# Reading a Protein Surface, One Mutation at a Time

Let's start with a methionine. It sits on a strand of the target, the only methionine in the site, a greasy patch in a neighborhood full of aspartates. Any binder landing here has to satisfy both kinds of surface.

The target is a DUF4097 domain-containing protein from Collinsella stercoris, and the sequence shown may be just one of its domains. The binder is an antibody Fv, with a heavy chain (H:) and a light chain (L:). Every structure here is modeled, and every change in binding is a computer's estimate from those models, not a laboratory measurement.

Target sequence: MPASFTGEIEVHSDSGDVVAADVRELAGLFASTSNGDVIAKNVSATKLDAINENGDTLLSGVESEAILATNFNGDISLGGATARKAQVVNENGDIMLVDMSLKSALTCNSVNGHISAQRLDVVTSSVENANGALEA

Starting binder: VH: QVQLKQSGPGLVQPSQSLSITCTVSGFSHRVMAVHWVRQSPGKGLEWLGLIVSEVFPPYSPAFISRLSISEDNSKSQVFFKMNSLQADDTAIYFCARKERGGSFREMHYWGQGTSVTVSS VL: DIVMTQSQKFMSTTVGDRVSITCKASQNINNYFAWYQQKPGQSPKLLIYSASTRYTGVPDRFTGSGSGTDFTLTISNMQSEDLADYFCQQYYTTSPMTFGGGTKLEIK

The predicted pose of the binder on its target:
């Protein structure tokens, strides 16, 4: 049987920032807050979930297989990400994607926000918004 | 209270470089979007560029060849550098940043401005 | 680049008046639009974003309206502290974002 890498970090807050920096070789990073920022910098994890209600989400210099970033109010920024796939969903706010290298797919949706994307290297992409501009 | 404080030279010779430091206080050291904007009598307000954390965001196409924006999050500082200044680069240079939860394209807090004169 | 045009460079007014400042975008920018106030020797100060939403602490007498290409800042019951330069800005495109040339309010 292949070796299992176990090392999950779960950080959940109601009203504070969640920050993960310089953490490597995780099986999962699960970070959430209701009122604050979610920040992951220089992280490698097989699965990376960033869930925010009211605040900003920043993922910078991340290596993963699957990235999920979900926000309701505020901005999502991904910069320098290497993964197999990423899903980025925002309700009320902007999405900025820069220097993304994905072996498979990007799914990016915003209901009430601008989507700005630059230097994307992906196999397939689905980028949609209802009430904003797309800028590539 | 949130404050953006700018430092940098007031007089620059032609062809020299301009360097301005914007120090943000009143937030945690986590970086949020910081813009650079200049204001001159002939051209009004001009957006120059934006940085979001360590991600290099777009610069204005008119300035991309001579503009560099960088940061040191541990000191809550953003650094603006522009090369090859000429007389028409004489302006007041501002840093500005978004509010928590606001759009990264909005400029809610502004620095005091750095008045830059490029003498012939 | 999206050109933002404020056709009136100067406007004369008196305390208590209703003043309207207009700004026109060279293309549809939806509501990705802001108004700034700037007093002499000071930095710009955000008044209105998303075309019609007042920023925190902005008095109710400031009203933003419009969408698409035509935008208006209305100041009802003009006060002496409202004498300033007013700039419009589009943020529909990030590179670059652009500003109008400004409108200066003066007392008659």
């Amino acid at each position: 049987m292949p070796a299992s890498f176990t090392g999950e970090i779960e950080v959940h807050s109601d009203s504070g920032d969640v920050v993960a920096a310089d953490v490597r070789e995780l099986a999962g990073l699960f970070a959430s807050t209701s009122n604050g920022d979610v920040i992951a910098k220089n992280v490698s994890a097989t699965k990376l979930d960033a869930i925010n209600e009211n605040g900003d989400t920043l993922l910078s210099g991340v290596e993963s297989e699957a990235i999920l970033a979900t926000n309701f109010n505020g901005d999502i920024s991904l910069g320098g990400a290497t993964a197999r796939k990423a899903q980025v969903v925002n309700e009320n706010g902007d999405i900025m994607l820069v220097d993304m290298s994905l072996k498979s797919a990007l799914t990016c949706n915003s209901v009430n926000g601008h989507i700005s994307a630059q230097r994307l290297d992906v196999v397939t992409s689905s980028v949609e918004n209802a009430n904003g501009a797309l800028e590539a | 209270q949130v404050q953006l404080k700018q430092s940098g030279p007031g007089l620059v010779q032609p062809s020299q470089s301009l360097s301005i430091t914007c120090t943000v206080s009143g937030f945690s050291h986590r970086v949020m979007a910081v813009h650079w904007v200049r204001q001159s009598p002939g051209k009004g307000l001009e957006w120059l560029g934006l940085i979001v954390s360590e991600v290099f965001p777009p610069y204005s196409p008119a300035f991309i060849s001579r503009l560099s924006i960088s940061e040191d999050n541990s000191k809550s500082q953003v650094f603006f550098k522009m090369n090859s200044l000429q007389a028409d680069d004489t302006a007041i240079y501002f840093c500005a940043r978004k509010e928590r939860g606001g759009s990264f394209r909005e400029m809610h807090y502004w620095g005091q401005g750095t008045s830059v004169t490029v003498s012939s | 680049d999206i050109v933002m045009t404020q056709s009136q460079k100067f406007m004369s007014t008196t305390v208590g008046d209703r003043v309207s400042i207009t700004c026109k975008a060279s293309q549809n920018i939806n509501n990705y639009f802001a108004w700034y106030q700037q007093k002499p020797g000071q930095s710009p100060k955000l008044l209105i974003y998303s075309a019609s939403t007042r920023y925190t602490g902005v008095p109710d007498r400031f009203t933003g309206s419009g969408s698409g290409t035509d935008f208006t800042l209305t100041i009802s019951n003009m006060q002496s502290e409202d004498l300033a330069d007013y700039f419009c800005q589009q943020y529909y495109t990030t590179s670059p974002m652009t500003f109008g040339g400004g409108t200066k309010l003066e007392i008659k």

Binder numbers simply count along each chain as shown. The methionine is the target's M96. In the starting model, H:V52, H:P57 and H:F104 rest against it. Around it, H:K98 and H:R100 pair with target aspartates, while the light chain reaches the loops near H114 and E135. We mutate the best design so far, which I'll call the parent.

## Round 1: H:P57D

Per the model, binding after H:P57D, relative to the parent, moves downward. The parent stays as it is.

Position 57 is in CDR-H2, and its proline lies against the target's M96. The model can't settle the replacement aspartate into a reliable position, so that contact is gone. My inference is polarity: a charged side chain is a poor partner for methionine's nonpolar surface.

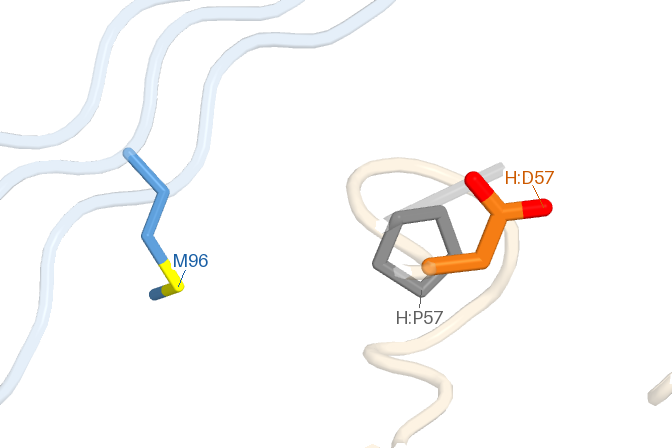
Close-up of H:P57D near the target's M96, with the old side chain in gray, the new one in orange and the target in blue. Dashes in these pictures mark polar contacts in a single prediction; the discussion ignores those that don't recur across predictions.

## Round 2: H:E54D

Here's my read on H:E54D: probably a gain in affinity. This design becomes the parent.

The old glutamate, also in CDR-H2, only grazes the target's S60. The aspartate hydrogen-bonds to S60 and forms a salt bridge with the target's K41. Both side chains carry the same negative charge, so the likely difference is size, with the shorter acid fitting this spot better. Two hydrogen bonds also appear elsewhere, from the backbone of H:R30 to the target's D37 and from L:S95 to E135, so position 54 may not deserve all the credit.

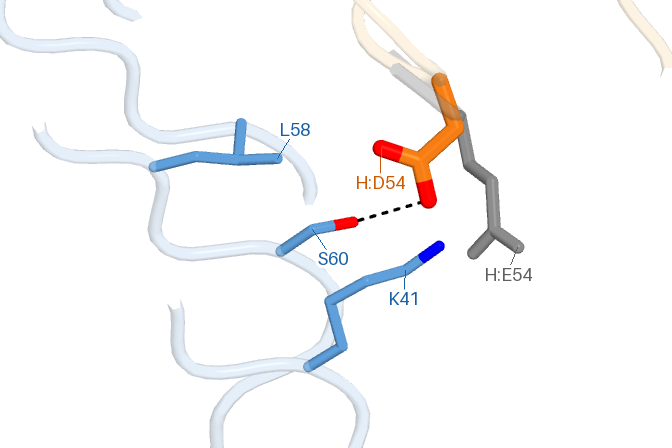
Close-up of H:E54D with the target's K41, L58 and S60.

## Round 3: H:S53I, H:P58N and L:N30S

For the variant carrying H:S53I, H:P58N and L:N30S, the predicted strength of binding shrinks, and by a lot. We keep the parent.

At H:53, serine and isoleucine alike merely brush the target's L58. At H:58, the proline lies against the target's Q118, and the asparagine hardly reaches it. In CDR-L1, L:N30 skims the target's N131 and G132, while the serine has no steady contact. Further off, H:R30 loses its contact with V19 and its backbone hydrogen bond to D37. H:F56 does pick up the target's V98. The weakened contact at 58 may contribute, but with three mutations at once, the loss can't be pinned on any one.

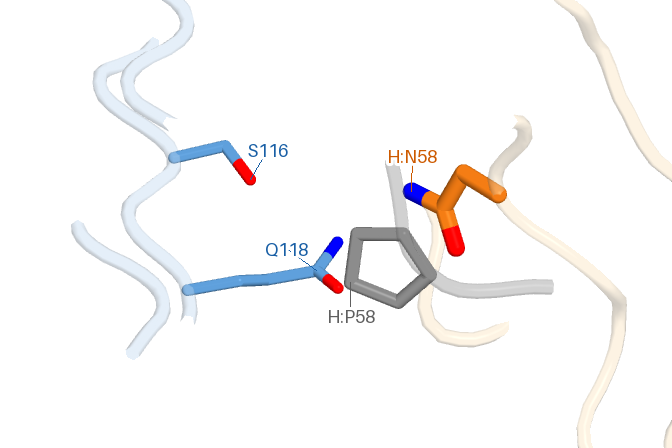
Close-up of H:P58N with the target's S116 and Q118.

## Round 4: H:R105Y

The modeled complex suggests that H:R105Y, versus the parent, tightens binding to the target, and by a wide margin. It becomes the parent.

This is CDR-H3. The arginine forms a salt bridge with the target's D94 and rests against H114. The tyrosine gives up that charge pair, but lies against D94, H114 and also M96. The plausible reason is aromaticity: a broad ring can cover the methionine and histidine together. Nearby, the backbone of L:Y92 gains a hydrogen bond to H114.

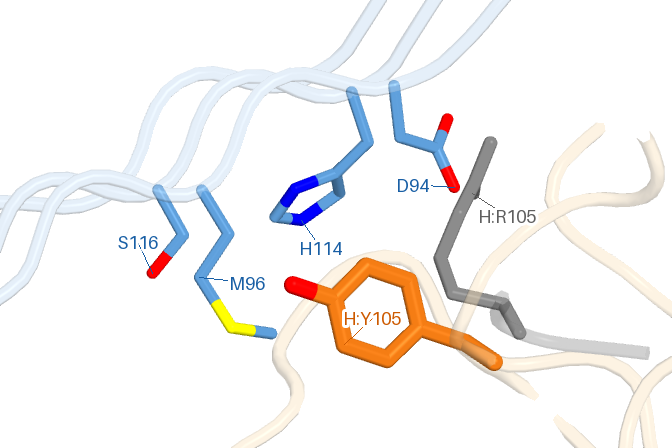
Close-up of H:R105Y with the target's D94, M96, H114 and S116.

## Round 5: H:S53M

Per the model, binding after H:S53M, relative to the parent, moves downward. The parent holds.

Here position 53 is tested alone. The serine just grazes the target's L58, whereas the methionine makes real contact with L58 and S60. Locally, that looks like progress. But CDR-H1 loses backbone hydrogen bonds from both H:R30 and H:V31 to the target's D37, along with H:R30's contact with D17. Perhaps the bulkier side chain costs more next door than it earns.

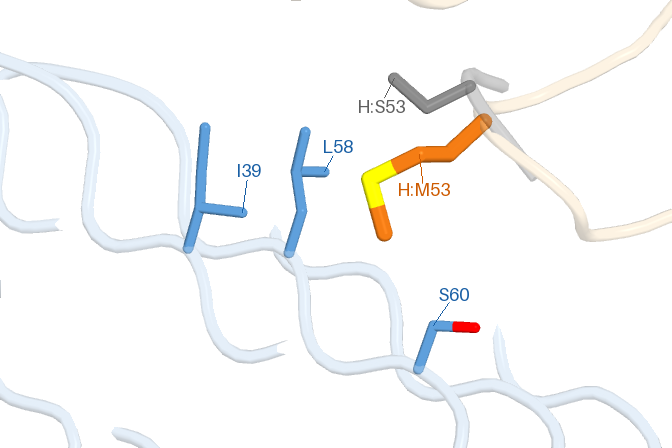
Close-up of H:S53M with the target's I39, L58 and S60.

## Round 6: H:R100N

Here's my read on H:R100N: probably a loss in affinity. The parent carries on unchanged.

In CDR-H3, H:R100 forms salt bridges with two target aspartates, D17 and D37, and lies against G36 and G55. The asparagine only skims D37, G55 and D56. The likely reason is charge: asparagine is neutral and can't replace an arginine facing two acids. H:D54 also loses its salt bridge with K41 in this model.

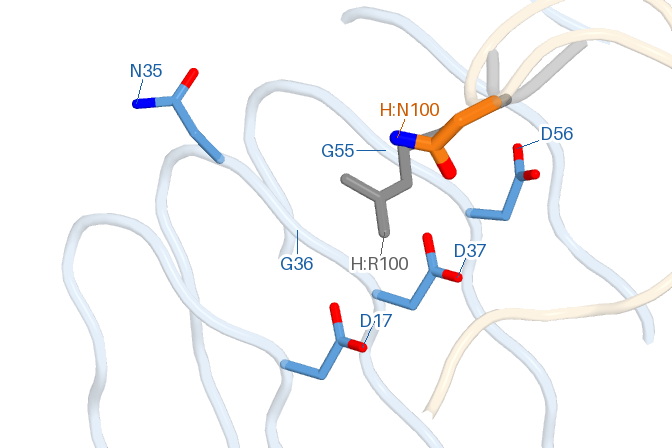
Close-up of H:R100N with the target's D17, N35, G36, D37, G55 and D56.

## Round 7: H:S103Y, L:Y92Q and L:T94R

For the variant with H:S103Y, L:Y92Q and L:T94R, the predicted strength of binding shrinks sharply. The parent stays.

On paper, there's plenty to like. H:S103 has one hydrogen bond, to the target's D94. The tyrosine spreads over N92, G93, D94, N112 and G113, and its side chain hydrogen-bonds to the backbone of N112. L:R94 forms a salt bridge with E135 and a hydrogen bond to S116. On the other side of the ledger, L:Q92 loses the tyrosine's contact with A133, L:94 no longer rests against H114, and H:Y105 lets go of M96. These contacts don't fully explain so large a drop, and the trio doesn't tell us which member is responsible.

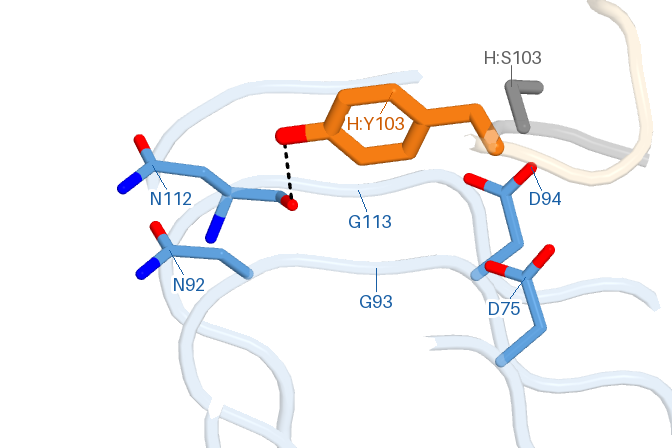
Close-up of H:S103Y with the target's D75, N92, G93, D94, N112 and G113.

## Round 8: H:S103G

The modeled complex suggests that H:S103G, versus the parent, does not change binding to the target. The parent is kept.

Glycine has no side chain to offer, so the hydrogen bond to the target's D94 disappears, leaving only slight contact with D75 and D94. H:D54 loses its K41 salt bridge too, while L:Y32 gains contact with H114. The inference is modest: the serine's small polar group seems to contribute little here.

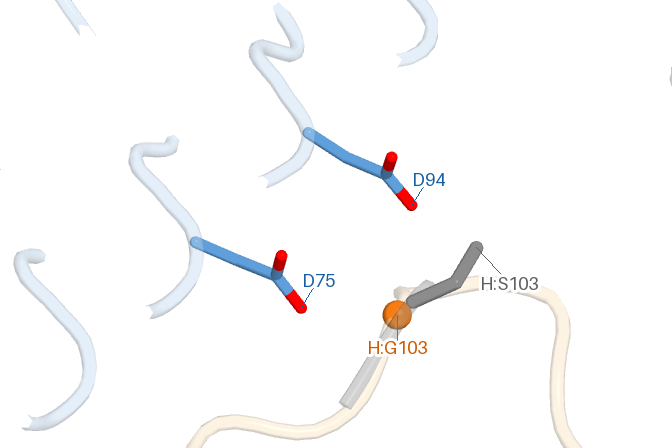
Close-up of H:S103G with the target's D75 and D94.

## Round 9: L:T94K

Per the model, binding after L:T94K, relative to the parent, moves downward. We go on with the same parent.

In CDR-L3, L:T94 rests against the target's H114 and hydrogen-bonds to E135 through both its side chain and its backbone. The lysine keeps the backbone bond and finds Q118, but loses the other two contacts. You might expect a positive charge to pair with E135, yet no salt bridge appears. Size may be the problem, with the long lysine giving up the threonine's compact fit.

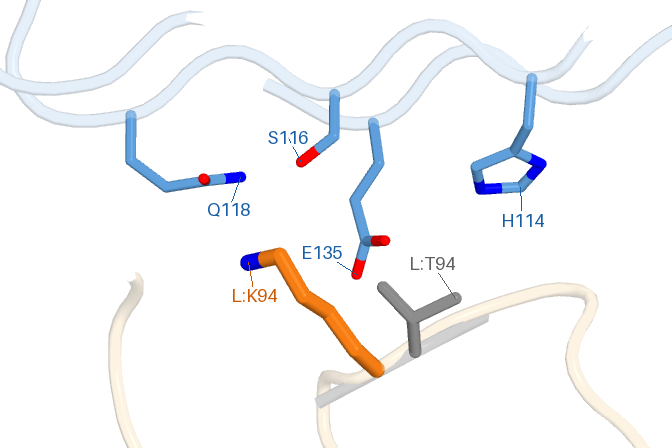
Close-up of L:T94K with the target's H114, S116, Q118 and E135.

## Round 10: H:H29S, H:V31I and H:V55L

Here's my read on H:H29S, H:V31I and H:V55L together: probably a gain in affinity. This triple mutant becomes the parent.

In CDR-H1, H:H29 just brushes the target's D37, and the serine hydrogen-bonds to it. H:I31 keeps the valine's contacts with D37, I39 and D56 and adds L58, though the backbone bond to D37 goes. In CDR-H2, H:L55 trades the valine's contact with V98 for a wider set: L58, S60, S77 and L78, with G79 retained. Larger nonpolar side chains beside I39, L58 and L78 are a reasonable explanation. Still, the gain belongs to the set, and it comes despite losing the H:D54 salt bridge with K41.

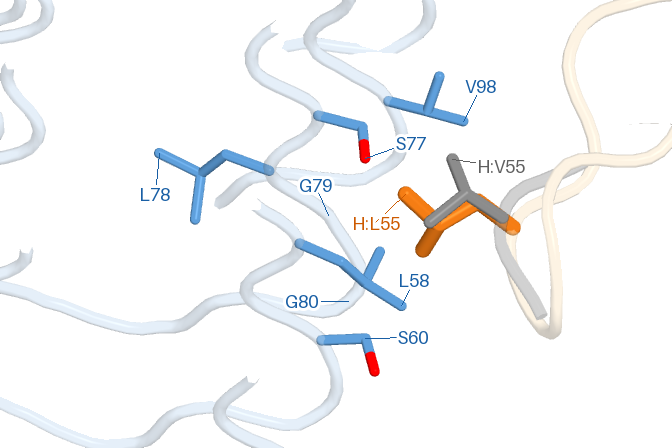
Close-up of H:V55L with the target's L58, S60, S77, L78, G79, G80 and V98.

## Round 11: H:E99M

For the H:E99M variant, the predicted strength of binding persists. The parent remains.

H:E99 is in CDR-H3, but it only skims the target's D56, and so does the methionine. Swapping a charged side chain for a nonpolar one probably matters little where there is so little contact to alter.

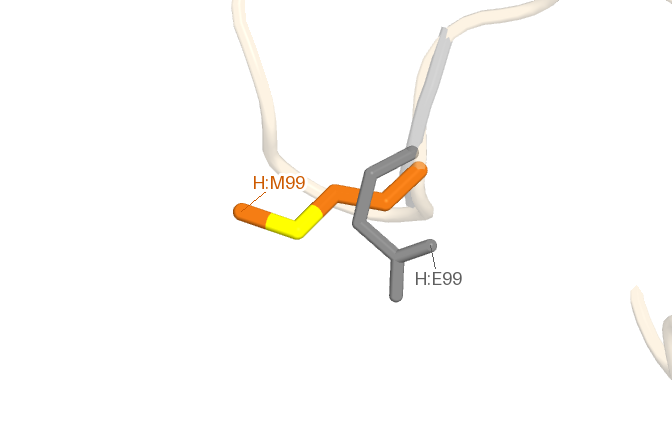
Close-up of H:E99M, where no target residue is close enough to be drawn.

## Round 12: L:Y32S

The modeled complex suggests that L:Y32S, versus the parent, does not change binding to the target. The parent stays put.

The tyrosine, in CDR-L1, lies against the target's G132. The much smaller serine gives that up and hydrogen-bonds to H114 instead. L:Y91 and L:S95 also gain hydrogen bonds, to H114 and E135. A fair inference is that new polar contacts offset the lost aromatic surface.

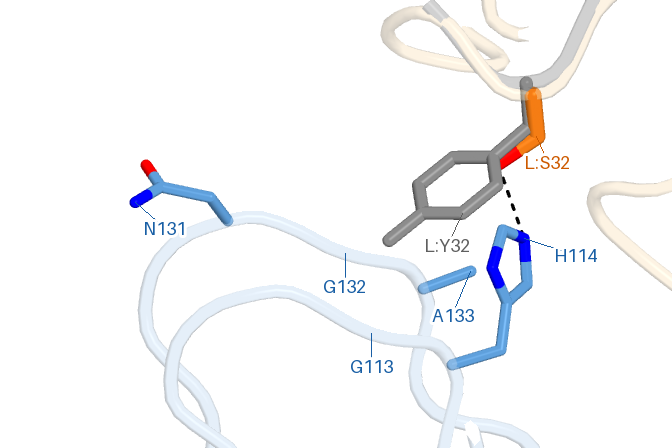
Close-up of L:Y32S with the target's G113, H114, N131, G132 and A133.

## Round 13: H:F56P, H:G102S and L:T93S

Per the model, binding after H:F56P, H:G102S and L:T93S, relative to the parent, moves downward. The parent is retained.

H:F56 hydrogen-bonds through its backbone to the target's R119. The proline loses that bond and rests against V98. Its neighbors suffer as well: H:P57 loses M96 and H:P58 loses Q118. Meanwhile, H:S102 skims D75 just as the glycine does, and L:S93 gains a hydrogen bond to E135. The CDR-H2 losses are suggestive, but this round alone can't separate the three.

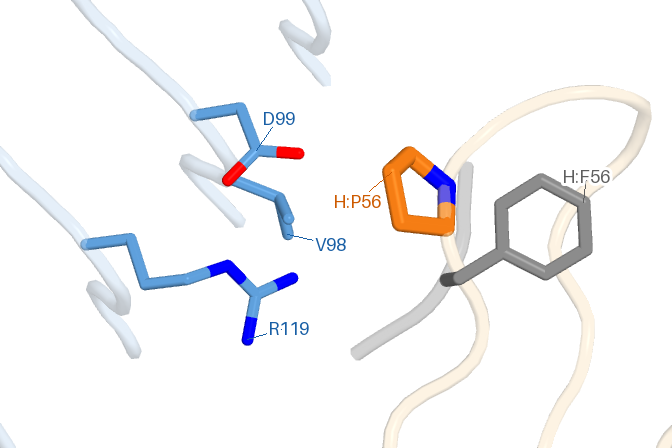
Close-up of H:F56P, from the triple mutant, with the target's V98, D99 and R119.

## Round 14: H:F56P

Here's my read on H:F56P by itself: probably a loss in affinity. The parent is unchanged.

Now the proline stands alone, and the same pattern returns. V98 is gained, while the backbone bond to R119 and the neighboring contacts with M96 and Q118 go. So this mutation is enough to weaken predicted binding, plausibly because one new nonpolar contact doesn't repay three lost ones.

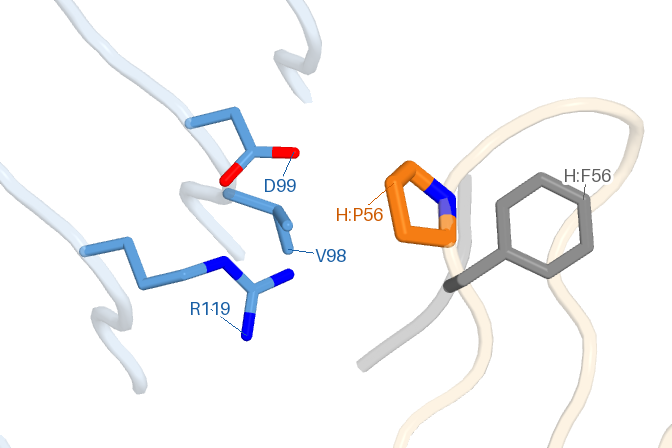
Close-up of H:F56P, made alone, with the target's V98, D99 and R119.

## Round 15: H:G102S

For the H:G102S variant, the predicted strength of binding persists. The parent carries over.

Glycine and serine both just graze the target's D75. L:T93 gains a hydrogen bond to E135, with no visible benefit. The serine is small and touches little, which probably explains the calm.

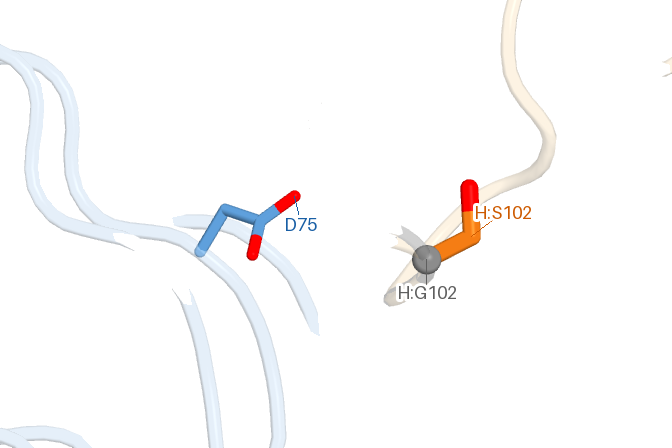
Close-up of H:G102S with the target's D75.

## Round 16: H:R100N

The modeled complex suggests that H:R100N, versus the parent, loosens binding to the target. The parent survives.

We've seen this mutation before, but the surrounding design has changed. This time, the asparagine does better locally, hydrogen-bonding to the target's D37 and to the backbone of D56. What it can't restore is the pair of salt bridges to D17 and D37. Charge again looks like the likeliest reason.

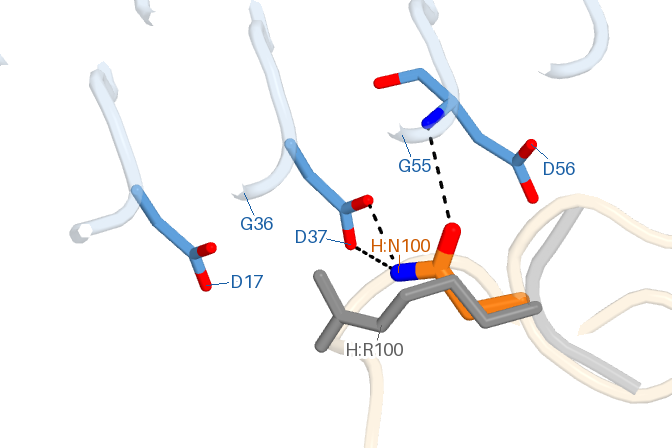
Close-up of H:R100N, in the later parent, with the target's D17, G36, D37, G55 and D56.

## Round 17: H:S28Q, H:M32L and H:F56P

Per the model, binding after H:S28Q, H:M32L and H:F56P, relative to the parent, moves downward. The parent stands.

H:28 skims the target's D17 with either side chain, and H:32 has no steady contact before or after. H:F56P again swaps R119 for V98, and again H:P57 and H:P58 lose M96 and Q118. That fits the proline's behavior alone, though the other two mutations aren't isolated.

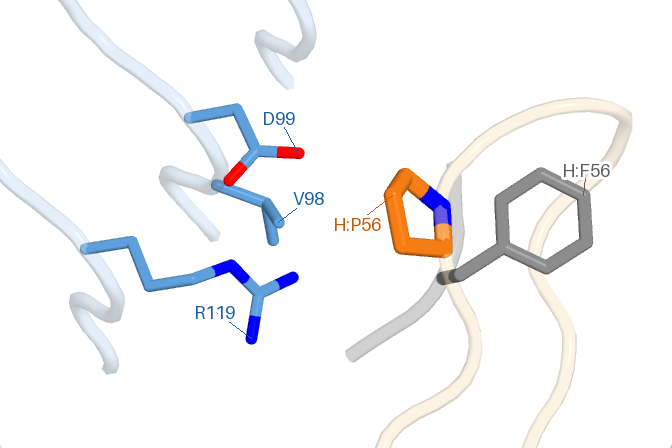
Close-up of H:F56P, alongside H:S28Q and H:M32L, with the target's V98, D99 and R119.

## The design we end with

The overall best is the parent from round 10, predicted to bind far better than the starting design. It carries H:H29S, H:V31I, H:E54D, H:V55L and H:R105Y.

Final binder: VH: QVQLKQSGPGLVQPSQSLSITCTVSGFSSRIMAVHWVRQSPGKGLEWLGLIVSDLFPPYSPAFISRLSISEDNSKSQVFFKMNSLQADDTAIYFCARKERGGSFYEMHYWGQGTSVTVSS VL: DIVMTQSQKFMSTTVGDRVSITCKASQNINNYFAWYQQKPGQSPKLLIYSASTRYTGVPDRFTGSGSGTDFTLTISNMQSEDLADYFCQQYYTTSPMTFGGGTKLEIK

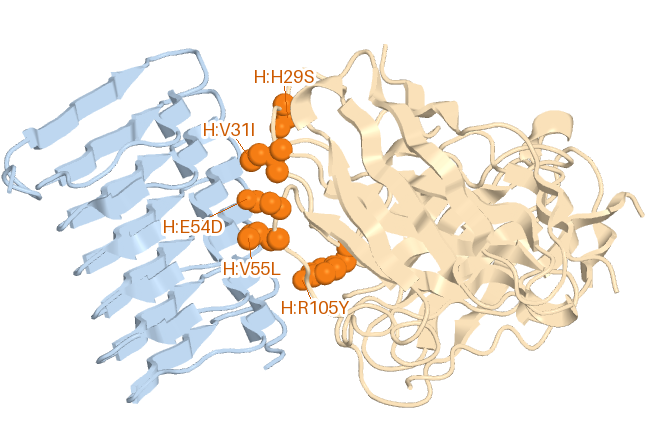
The whole final complex, with the target in pale blue, the binder in pale orange and the side chains that differ from the start as orange spheres.

## What this target wants from a binder

The predictions favor nonpolar and aromatic surface around the target's M96. Keep H:P57 rather than an aspartate, and prefer tyrosine to arginine at H:105, where it also reaches H114. Along L58 and L78, isoleucine at H:31 and leucine at H:55 look promising, but they were tested only together, with H:H29S.

For the acidic patch at D17 and D37, keep a positive charge at H:100; asparagine is predicted to be worse in both parents. At H:54, near S60 and K41, the shorter acid is favored, although its salt bridge comes and goes between models.

Keep H:F56 and avoid proline there. At H:53, keep the small serine: methionine is predicted to hurt, and isoleucine appears only in a losing trio. At L:94, near H114 and E135, threonine is favored over lysine; arginine also appears only in a losing trio.

H:99, H:102 and L:32 tolerate the single changes tried. So does H:103 with glycine, while tyrosine there remains unresolved. The broader lesson is to weigh a new contact against what its neighbors lose.